The binder covers a largely nonpolar patch of loops, along with a short stretch of strand, on a twin-arginine translocation signal domain-containing protein from a Chloroflexota bacterium. All structures and binding outcomes described here are predicted, not measured.

Target sequence: MKTLARRDFLKMAGAGTAAVVAGAAVPISGFFAWTGKNTLRFRAVAGMPKAPWPAYASYVIEGNVDLGGRSGSLVKSIYAGAPDSMSGIAFPGTVRSIRVTSVKQSGGSVVIDGEVSERAGLLEGESPAFSINIDRASGLATADFLGSKVLMKLD

Starting minibinder, 90 residues: MLRIENLGDDKAHVTLIEDGEVLSQILTFEIIHQLLKIMAGDKADDIIDIIAFFMMINGKNASVEVTFFEDGRVRLEFTAPNGKKYVVEI

A model of the two together, with the target as the first chain:
């Protein structure tokens, strides 16, 4: 009976007039790989501790960076679900494409700076600036997400 | 159709539109979650997570319209305070 009442409600729901902007569903690559002599292709992931909502969120950065040329791109996203069971649905309004503007290497550290390629989707007060600091030896990274530094693991 | 408008302070203006009738209430997100369990069953946890995250990052005046289809699909149509729109289907 309650299922029928919900179905009747759904029949009456109108389609919105919204423009469609969907989060990307991307296959997760488990490989950290060098794709050239001075190219870094990487994926960094962090799971956020449970709050009432979301129960779990996964912070993901995927990058393809020329370490010698100060060039490349990154995509940062926040997905619903834990890192090991992550959904293919990014939380709405969280995907950022980032153009690399600077690369510094010092010992085992790589610092990559960039800026958001398209500013139209930024939140009120959100900086277009981005930075990630990668420690190659530990496989850990620290990156900017929504005004905070997030500790992430390379995978 | 279910419309949810963020008021801040863990509260939202919820409007149920059915058969030309409109019913509105101010509810906490905890109670909205219970309503979603009734309306969407086992999808409710995913739906509240996505809605609550959007409301958290966008703040007051963020909204979502939720459409429940007969085949069990749920469409979420988000509007940010700056008018930008996003669509998610589950």
């Amino acid at each position: 009976m309650k299922t029928l009442a919900r179905r009747d409600f759904l029949k009456m729901a109108g389609a919105g007039t919204a423009a469609v902007v969907a989060g990307a569903a991307v296959p997760i690559s488990g490989f950290f790989a060098w794709t050239g002599k001075n190219t870094l292709r990487f994926r960094a992931v962090a799971g956020m501790p449970k709050a009432p909502w979301p129960a779990y969120a996964s912070y993901v950065i995927e990058g393809n960076v020329d370490l010698g040329g100060r060039s490349g791109s990154l995509v940062k996203s926040i997905y619903a679900g834990a890192p090991d069971s992550m959904s293919g649905i990014a939380f709405p309004g969280t995907v950022r494409s980032i153009r690399v503007t600077s690369v510094k290497q010092s010992g085992g550290s790589v610092v990559i700076d960039g800026e958001v390629s398209e500013r139209a989707g930024l939140l009120e007060g959100e900086s277009p600036a981005f930075s990630i600091n990668i420690d190659r030896a530990s496989g850990l990274a620290t990156a900017d997400f929504l005004g905070s530094k997030v500790l992430m693991k390379l995978d | 159709m279910l419309r949810i408008e963020n008021l801040g302070d863990d509260k939202a203006h919820v409007t149920l539109i059915e058969d030309g009738e409109v019913l509105s209430q101010i509810l906490t997100f905890e109670i909205i979650h219970q309503l979603l369990k009734i309306m969407a069953g086992d999808k409710a946890d995913d739906i509240i997570d996505i809605i609550a995250f959007f409301m958290m990052i966008n703040g007051k005046n963020a909204s979502v319209e939720v459409t429940f289809f007969e085949d069990g699909r749920v469409r979420l149509e988000f509007t940010a305070p700056n008018g930008k729109k996003y669509v998610v289907e589950i």

In the starting design, binder residues F29 and H33 of helix 1 and I48 and A52 of helix 2 gather around target W53. Binder I50 and F54 of helix 2, F78 of strand 5, and Y86 and V88 of strand 6 meet target P92, while binder F53 reaches both of these target loops. Each mutant is compared with the baseline, the best design up to that point.

Mutant 1 carries D19L in a loop and K37E in helix 1, and predicted binding is essentially unchanged. Neither position holds a lasting contact with the target before or after replacement. The binder shifts, and its V88 loses touch with target I89. The starting design remains the baseline.

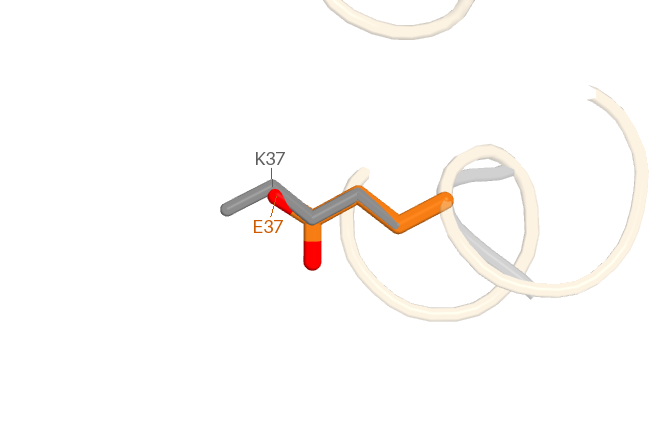
Close-up of K37E, with the old side chain gray and the new one orange; target residues, blue in other close-ups, are too distant to be drawn. Each close-up shows one of several predicted models, with close polar atoms joined by dashes; the text counts only contacts that most of the models share.

Mutant 2 combines Q34E in helix 1 with I50Y in helix 2, and the modelled interface improves. Binder I50 lies against target F91 and P92. Tyrosine keeps that packing, extends it to I89, and hydrogen-bonds to target S87 and the I89 backbone. The binder moves, giving up the hydrogen bond from its D49 to the target A55 backbone. Since position 34 stays off the target, the likelier source of the gain is the tyrosine, whose ring suits the nonpolar loop and whose hydroxyl can reach polar groups beside it. Both replacements enter the baseline.

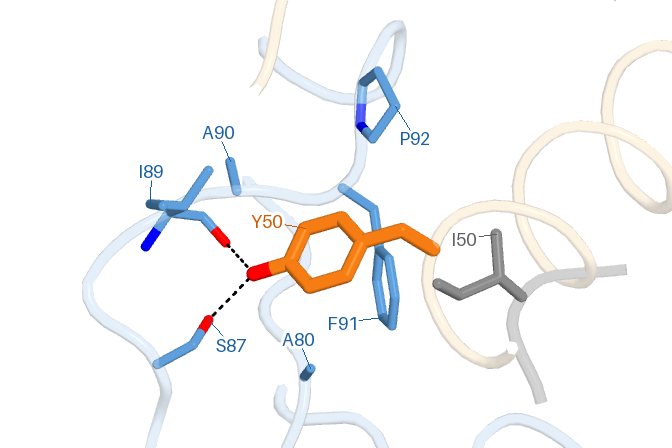
I50Y with target A80, S87, I89, A90, F91 and P92.

Mutant 3, with I38L in helix 1 and Y86F in strand 6, scores below the baseline. Phenylalanine rests on target P92 and G93 just as tyrosine does, and neither residue at 38 engages the target. The contacts do not explain the decline, and neither replacement is kept.

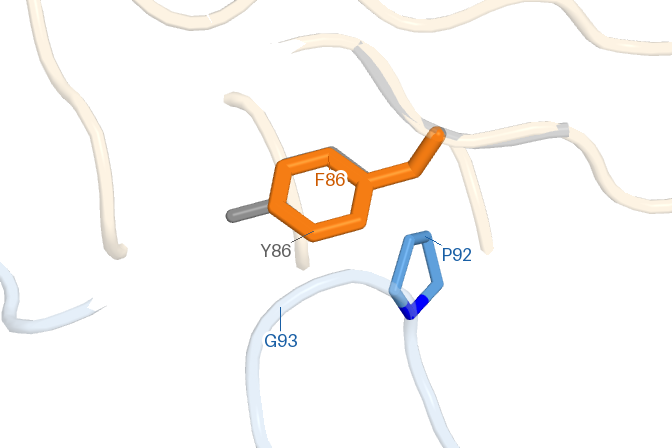
Y86F beside target P92 and G93.

Mutant 4 pairs F68V in strand 4 with F78E in strand 5, and predicted binding is sharply reduced. In the baseline, binder F78 packs against target P92, while F68 has no stable contact with the target. The mutant yields no reliable model of the complex. A carboxylate is probably a poor partner for the proline ring, although shrinking F68 could also disturb the binder's own fold.

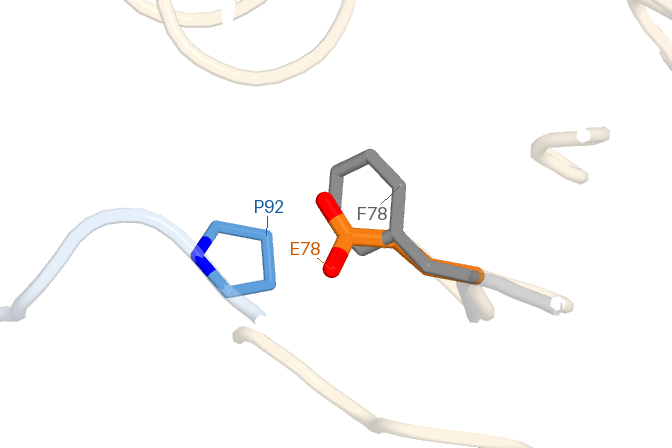
F78E beside target P92.

For mutant 5, I31T in helix 1 and M56Q in helix 2, predicted affinity is higher. Binder M56 only grazes target K50, whereas glutamine forms a hydrogen bond to the backbone of target W53. An amide suits the free backbone groups of a loop, which plausibly accounts for the gain. Position 31 makes no persistent contact either way, but its contribution is not tested separately. Both replacements are carried forward.

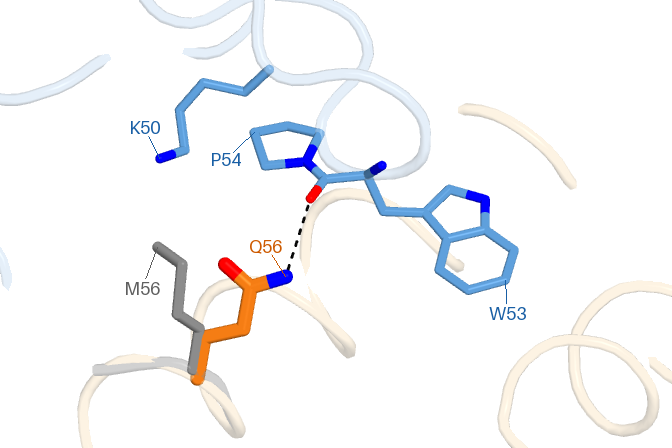
M56Q with target K50, W53 and P54.

Mutant 6 places T31Y and H33F in helix 1, and the modelled interface deteriorates markedly. Binder F33 meets target W53 as the histidine does, and Y31 does not engage the target. However, the binder repositions so that its K37 touches W53 and its F29 no longer does. Either larger side chain may upset the arrangement around the tryptophan, and the baseline stands.

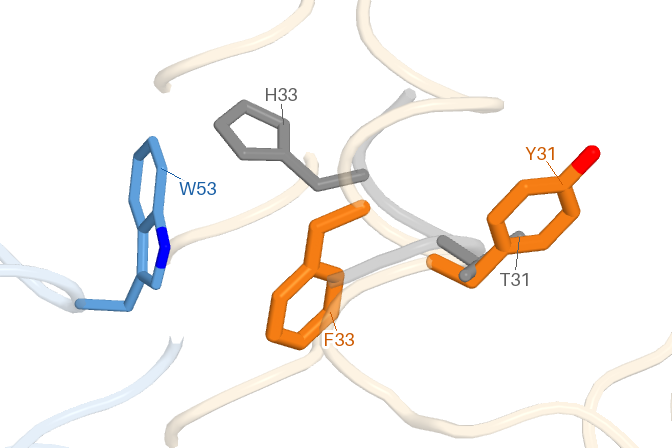
H33F and T31Y with target W53.

In mutant 7, F29Q in helix 1 and Y86N in strand 6 have a strongly negative predicted effect. The original rings cover target W53 and target P92 and G93, respectively, and the mutant cannot be placed on the target with confidence. Smaller polar side chains probably weaken packing at both loops, though the share of each is unknown.

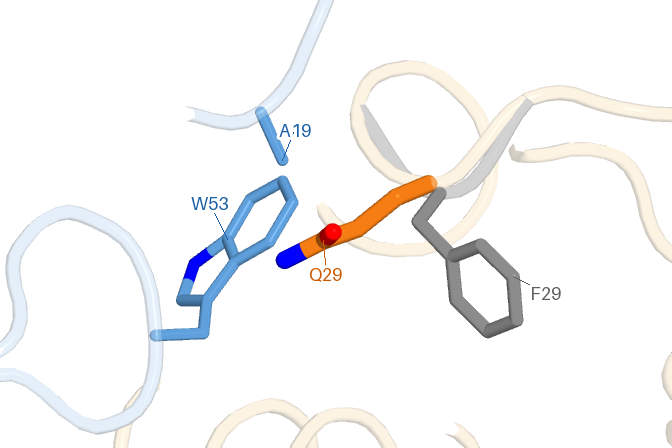
F29Q with target A19 and W53.

Mutant 8 carries T31W and Y86H and scores far below the baseline. Histidine at binder position 86 retains target P92 but loses G93, and W31 finds no steady partner on the target. As in mutant 6, the binder shifts and its F29 leaves target W53. Both mutants put a large aromatic residue at 31, suggesting that bulk there may displace helix 1, but each has a second replacement that could be responsible.

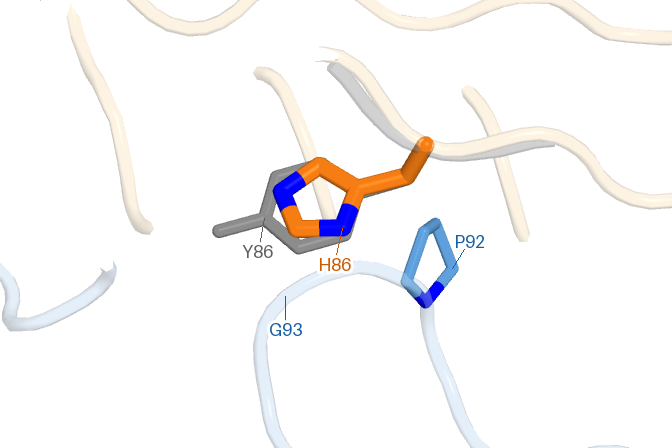
Y86H beside target P92 and G93.

With F29L in helix 1 and I57L in helix 2, mutant 9 has lower predicted affinity. Binder L29 still touches target W53, and L57 keeps the isoleucine's contact with target L123 while also reaching L146. Leucine may cover the tryptophan less well than a flat aromatic ring does, or the different branching at 57 may fit less well despite the added contact. The baseline is retained.

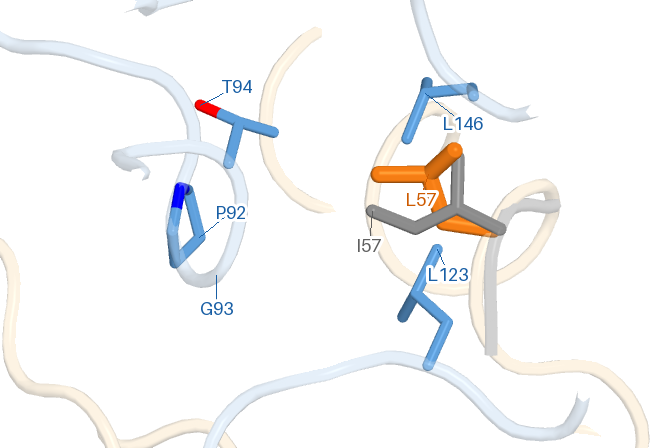
I57L with target P92, G93, T94, L123 and L146.

Mutant 10 combines D10Y in a loop with F53I in helix 2, and predicted binding is greatly reduced. Binder F53 spans target K50, P54, I78, F91 and T94 in the baseline, whereas D10 lies outside the interface. No dependable binding arrangement emerges for the mutant. The likely cause is that the shorter, branched isoleucine cannot fill the space between the target loops.

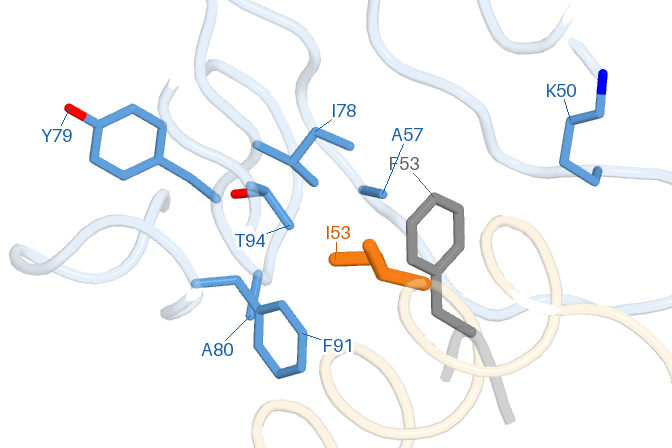
F53I with target residues including K50, I78, F91 and T94.

Mutant 11 introduces Y50W and F54H into helix 2, and the modelled interface deteriorates severely. In the baseline, binder Y50 lies against target A80, I89, F91 and P92 and hydrogen-bonds to S87 and the I89 backbone, while binder F54 rests on P92. The mutant's position is too uncertain to assign contacts. Tryptophan is bulkier than tyrosine and lacks its hydroxyl, and histidine is more polar than phenylalanine, so either could spoil the fit.

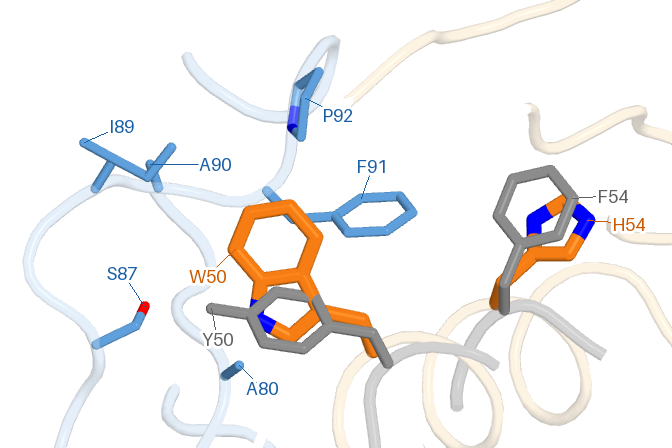
Y50W and F54H with target A80, S87, I89, A90, F91 and P92.

For mutant 12, Q25K in strand 3 and I57R in helix 2, the predicted effect is negative. Position 25 has no lasting target contact in either form. Arginine at 57 preserves the contact with target L123 and adds T94, but it brings a positive charge close to target R96. Repulsion may outweigh the extra packing, and the pair is not adopted.

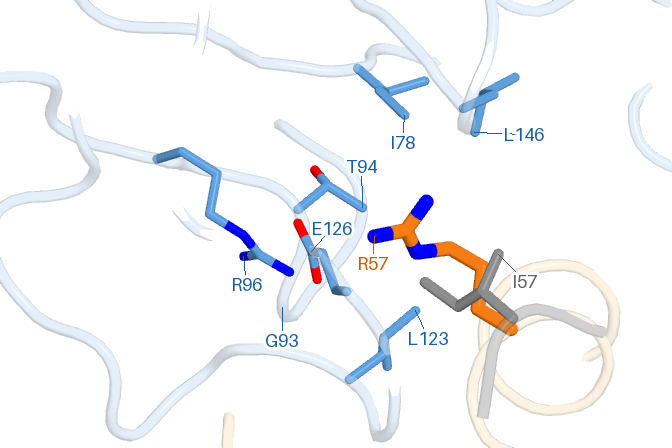
I57R with target residues including T94, R96, L123 and E126.

Mutant 13 pairs Q25K with V88I in strand 6, and predicted binding is improved. Binder K25 again stays clear of the target. Isoleucine at 88 touches target I89 and P92, the same partners as valine, so no new contact explains the gain. Its extra carbon may fill this nonpolar spot more snugly, although an indirect effect of K25 is not excluded. Both replacements join the baseline.

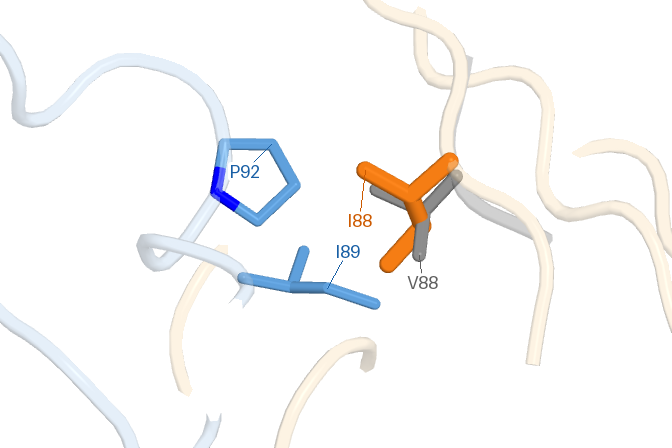
V88I beside target I89 and P92.

Mutant 14, with F29Y in helix 1 and F78L in strand 5, has much lower predicted affinity. The original phenylalanines contact target W53 and P92, respectively, and no trustworthy complex is obtained once they are replaced. Both replacements are chemically modest, which suggests that at least one site is sensitive to shape or polarity, whether from a hydroxyl added at 29 or a ring removed at 78.

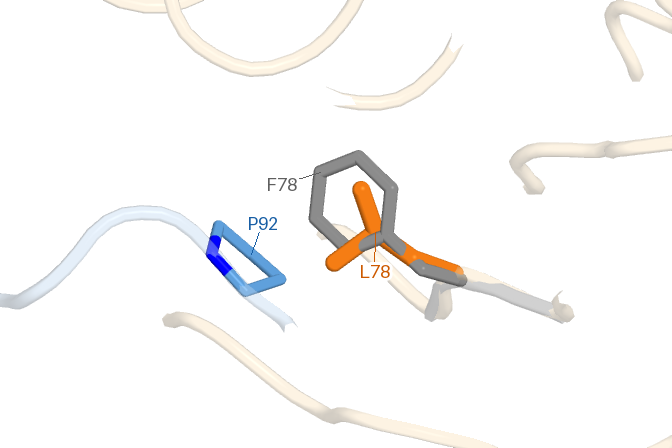
F78L beside target P92.

Mutant 15 carries A44D and D49K, both in helix 2, and scores far below the baseline. Binder A44 makes no regular target contact. Binder D49 packs against target P54 and, in this baseline, again hydrogen-bonds to the A55 backbone. The mutant has no well-defined placement. A lysine side chain cannot accept a hydrogen bond as aspartate does, which may explain the loss, though the new charge at 44 could also contribute.

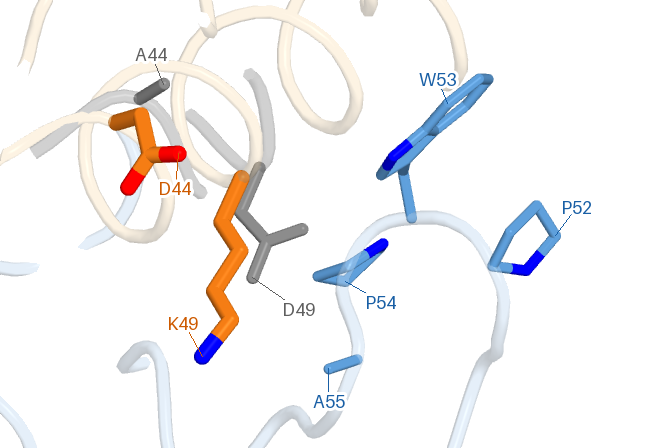
D49K and A44D with target P52, W53, P54 and A55.

The best design overall is mutant 13, which differs from the start by Q25K, I31T, Q34E, I50Y, M56Q and V88I. It scores far above the starting design, and its interface is predicted with confidence. In this model, binder N82 also hydrogen-bonds to the backbone of target A120, and the starting contact between binder K84 and target G121 is absent.

Final sequence: MLRIENLGDDKAHVTLIEDGEVLSKILTFETIHELLKIMAGDKADDIIDYIAFFMQINGKNASVEVTFFEDGRVRLEFTAPNGKKYVIEI

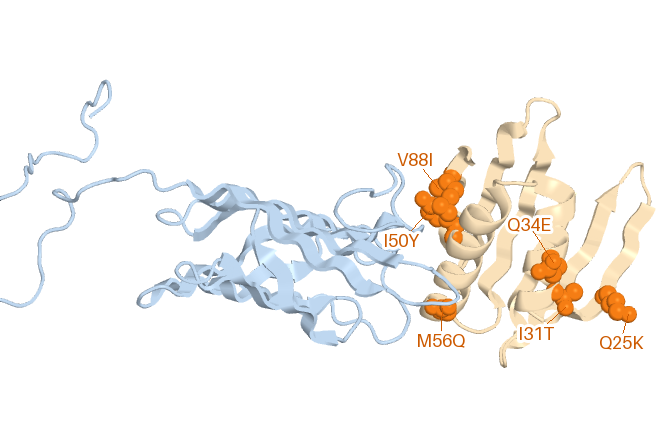
The whole final complex, with the target pale blue, the binder pale orange and the side chains that differ from the start as orange spheres.

The predictions favor a binder that surrounds target W53 and P92 with mostly aromatic and nonpolar side chains. On the binder, F29, H33, I48 and A52 hold the tryptophan, F54, F78, Y86 and I88 cover the proline, and a phenylalanine at 53 bridges the two loops. Polar groups are favored where they can pair with the target: tyrosine at 50 with S87 and the I89 backbone, glutamine at 56 with the W53 backbone, and aspartate at 49 with the A55 backbone. Isoleucine is preferred at 57, against target L123.

Because the replacements come in pairs, each single-position preference is an inference. With that caution, the predictions disfavor smaller or more polar substitutes for the binder's rings at 29, 53, 54 and 78, departures from tyrosine at 50 and 86, bulky aromatics at 31, phenylalanine at 33, and positive charge at 49 or at 57, next to target R96.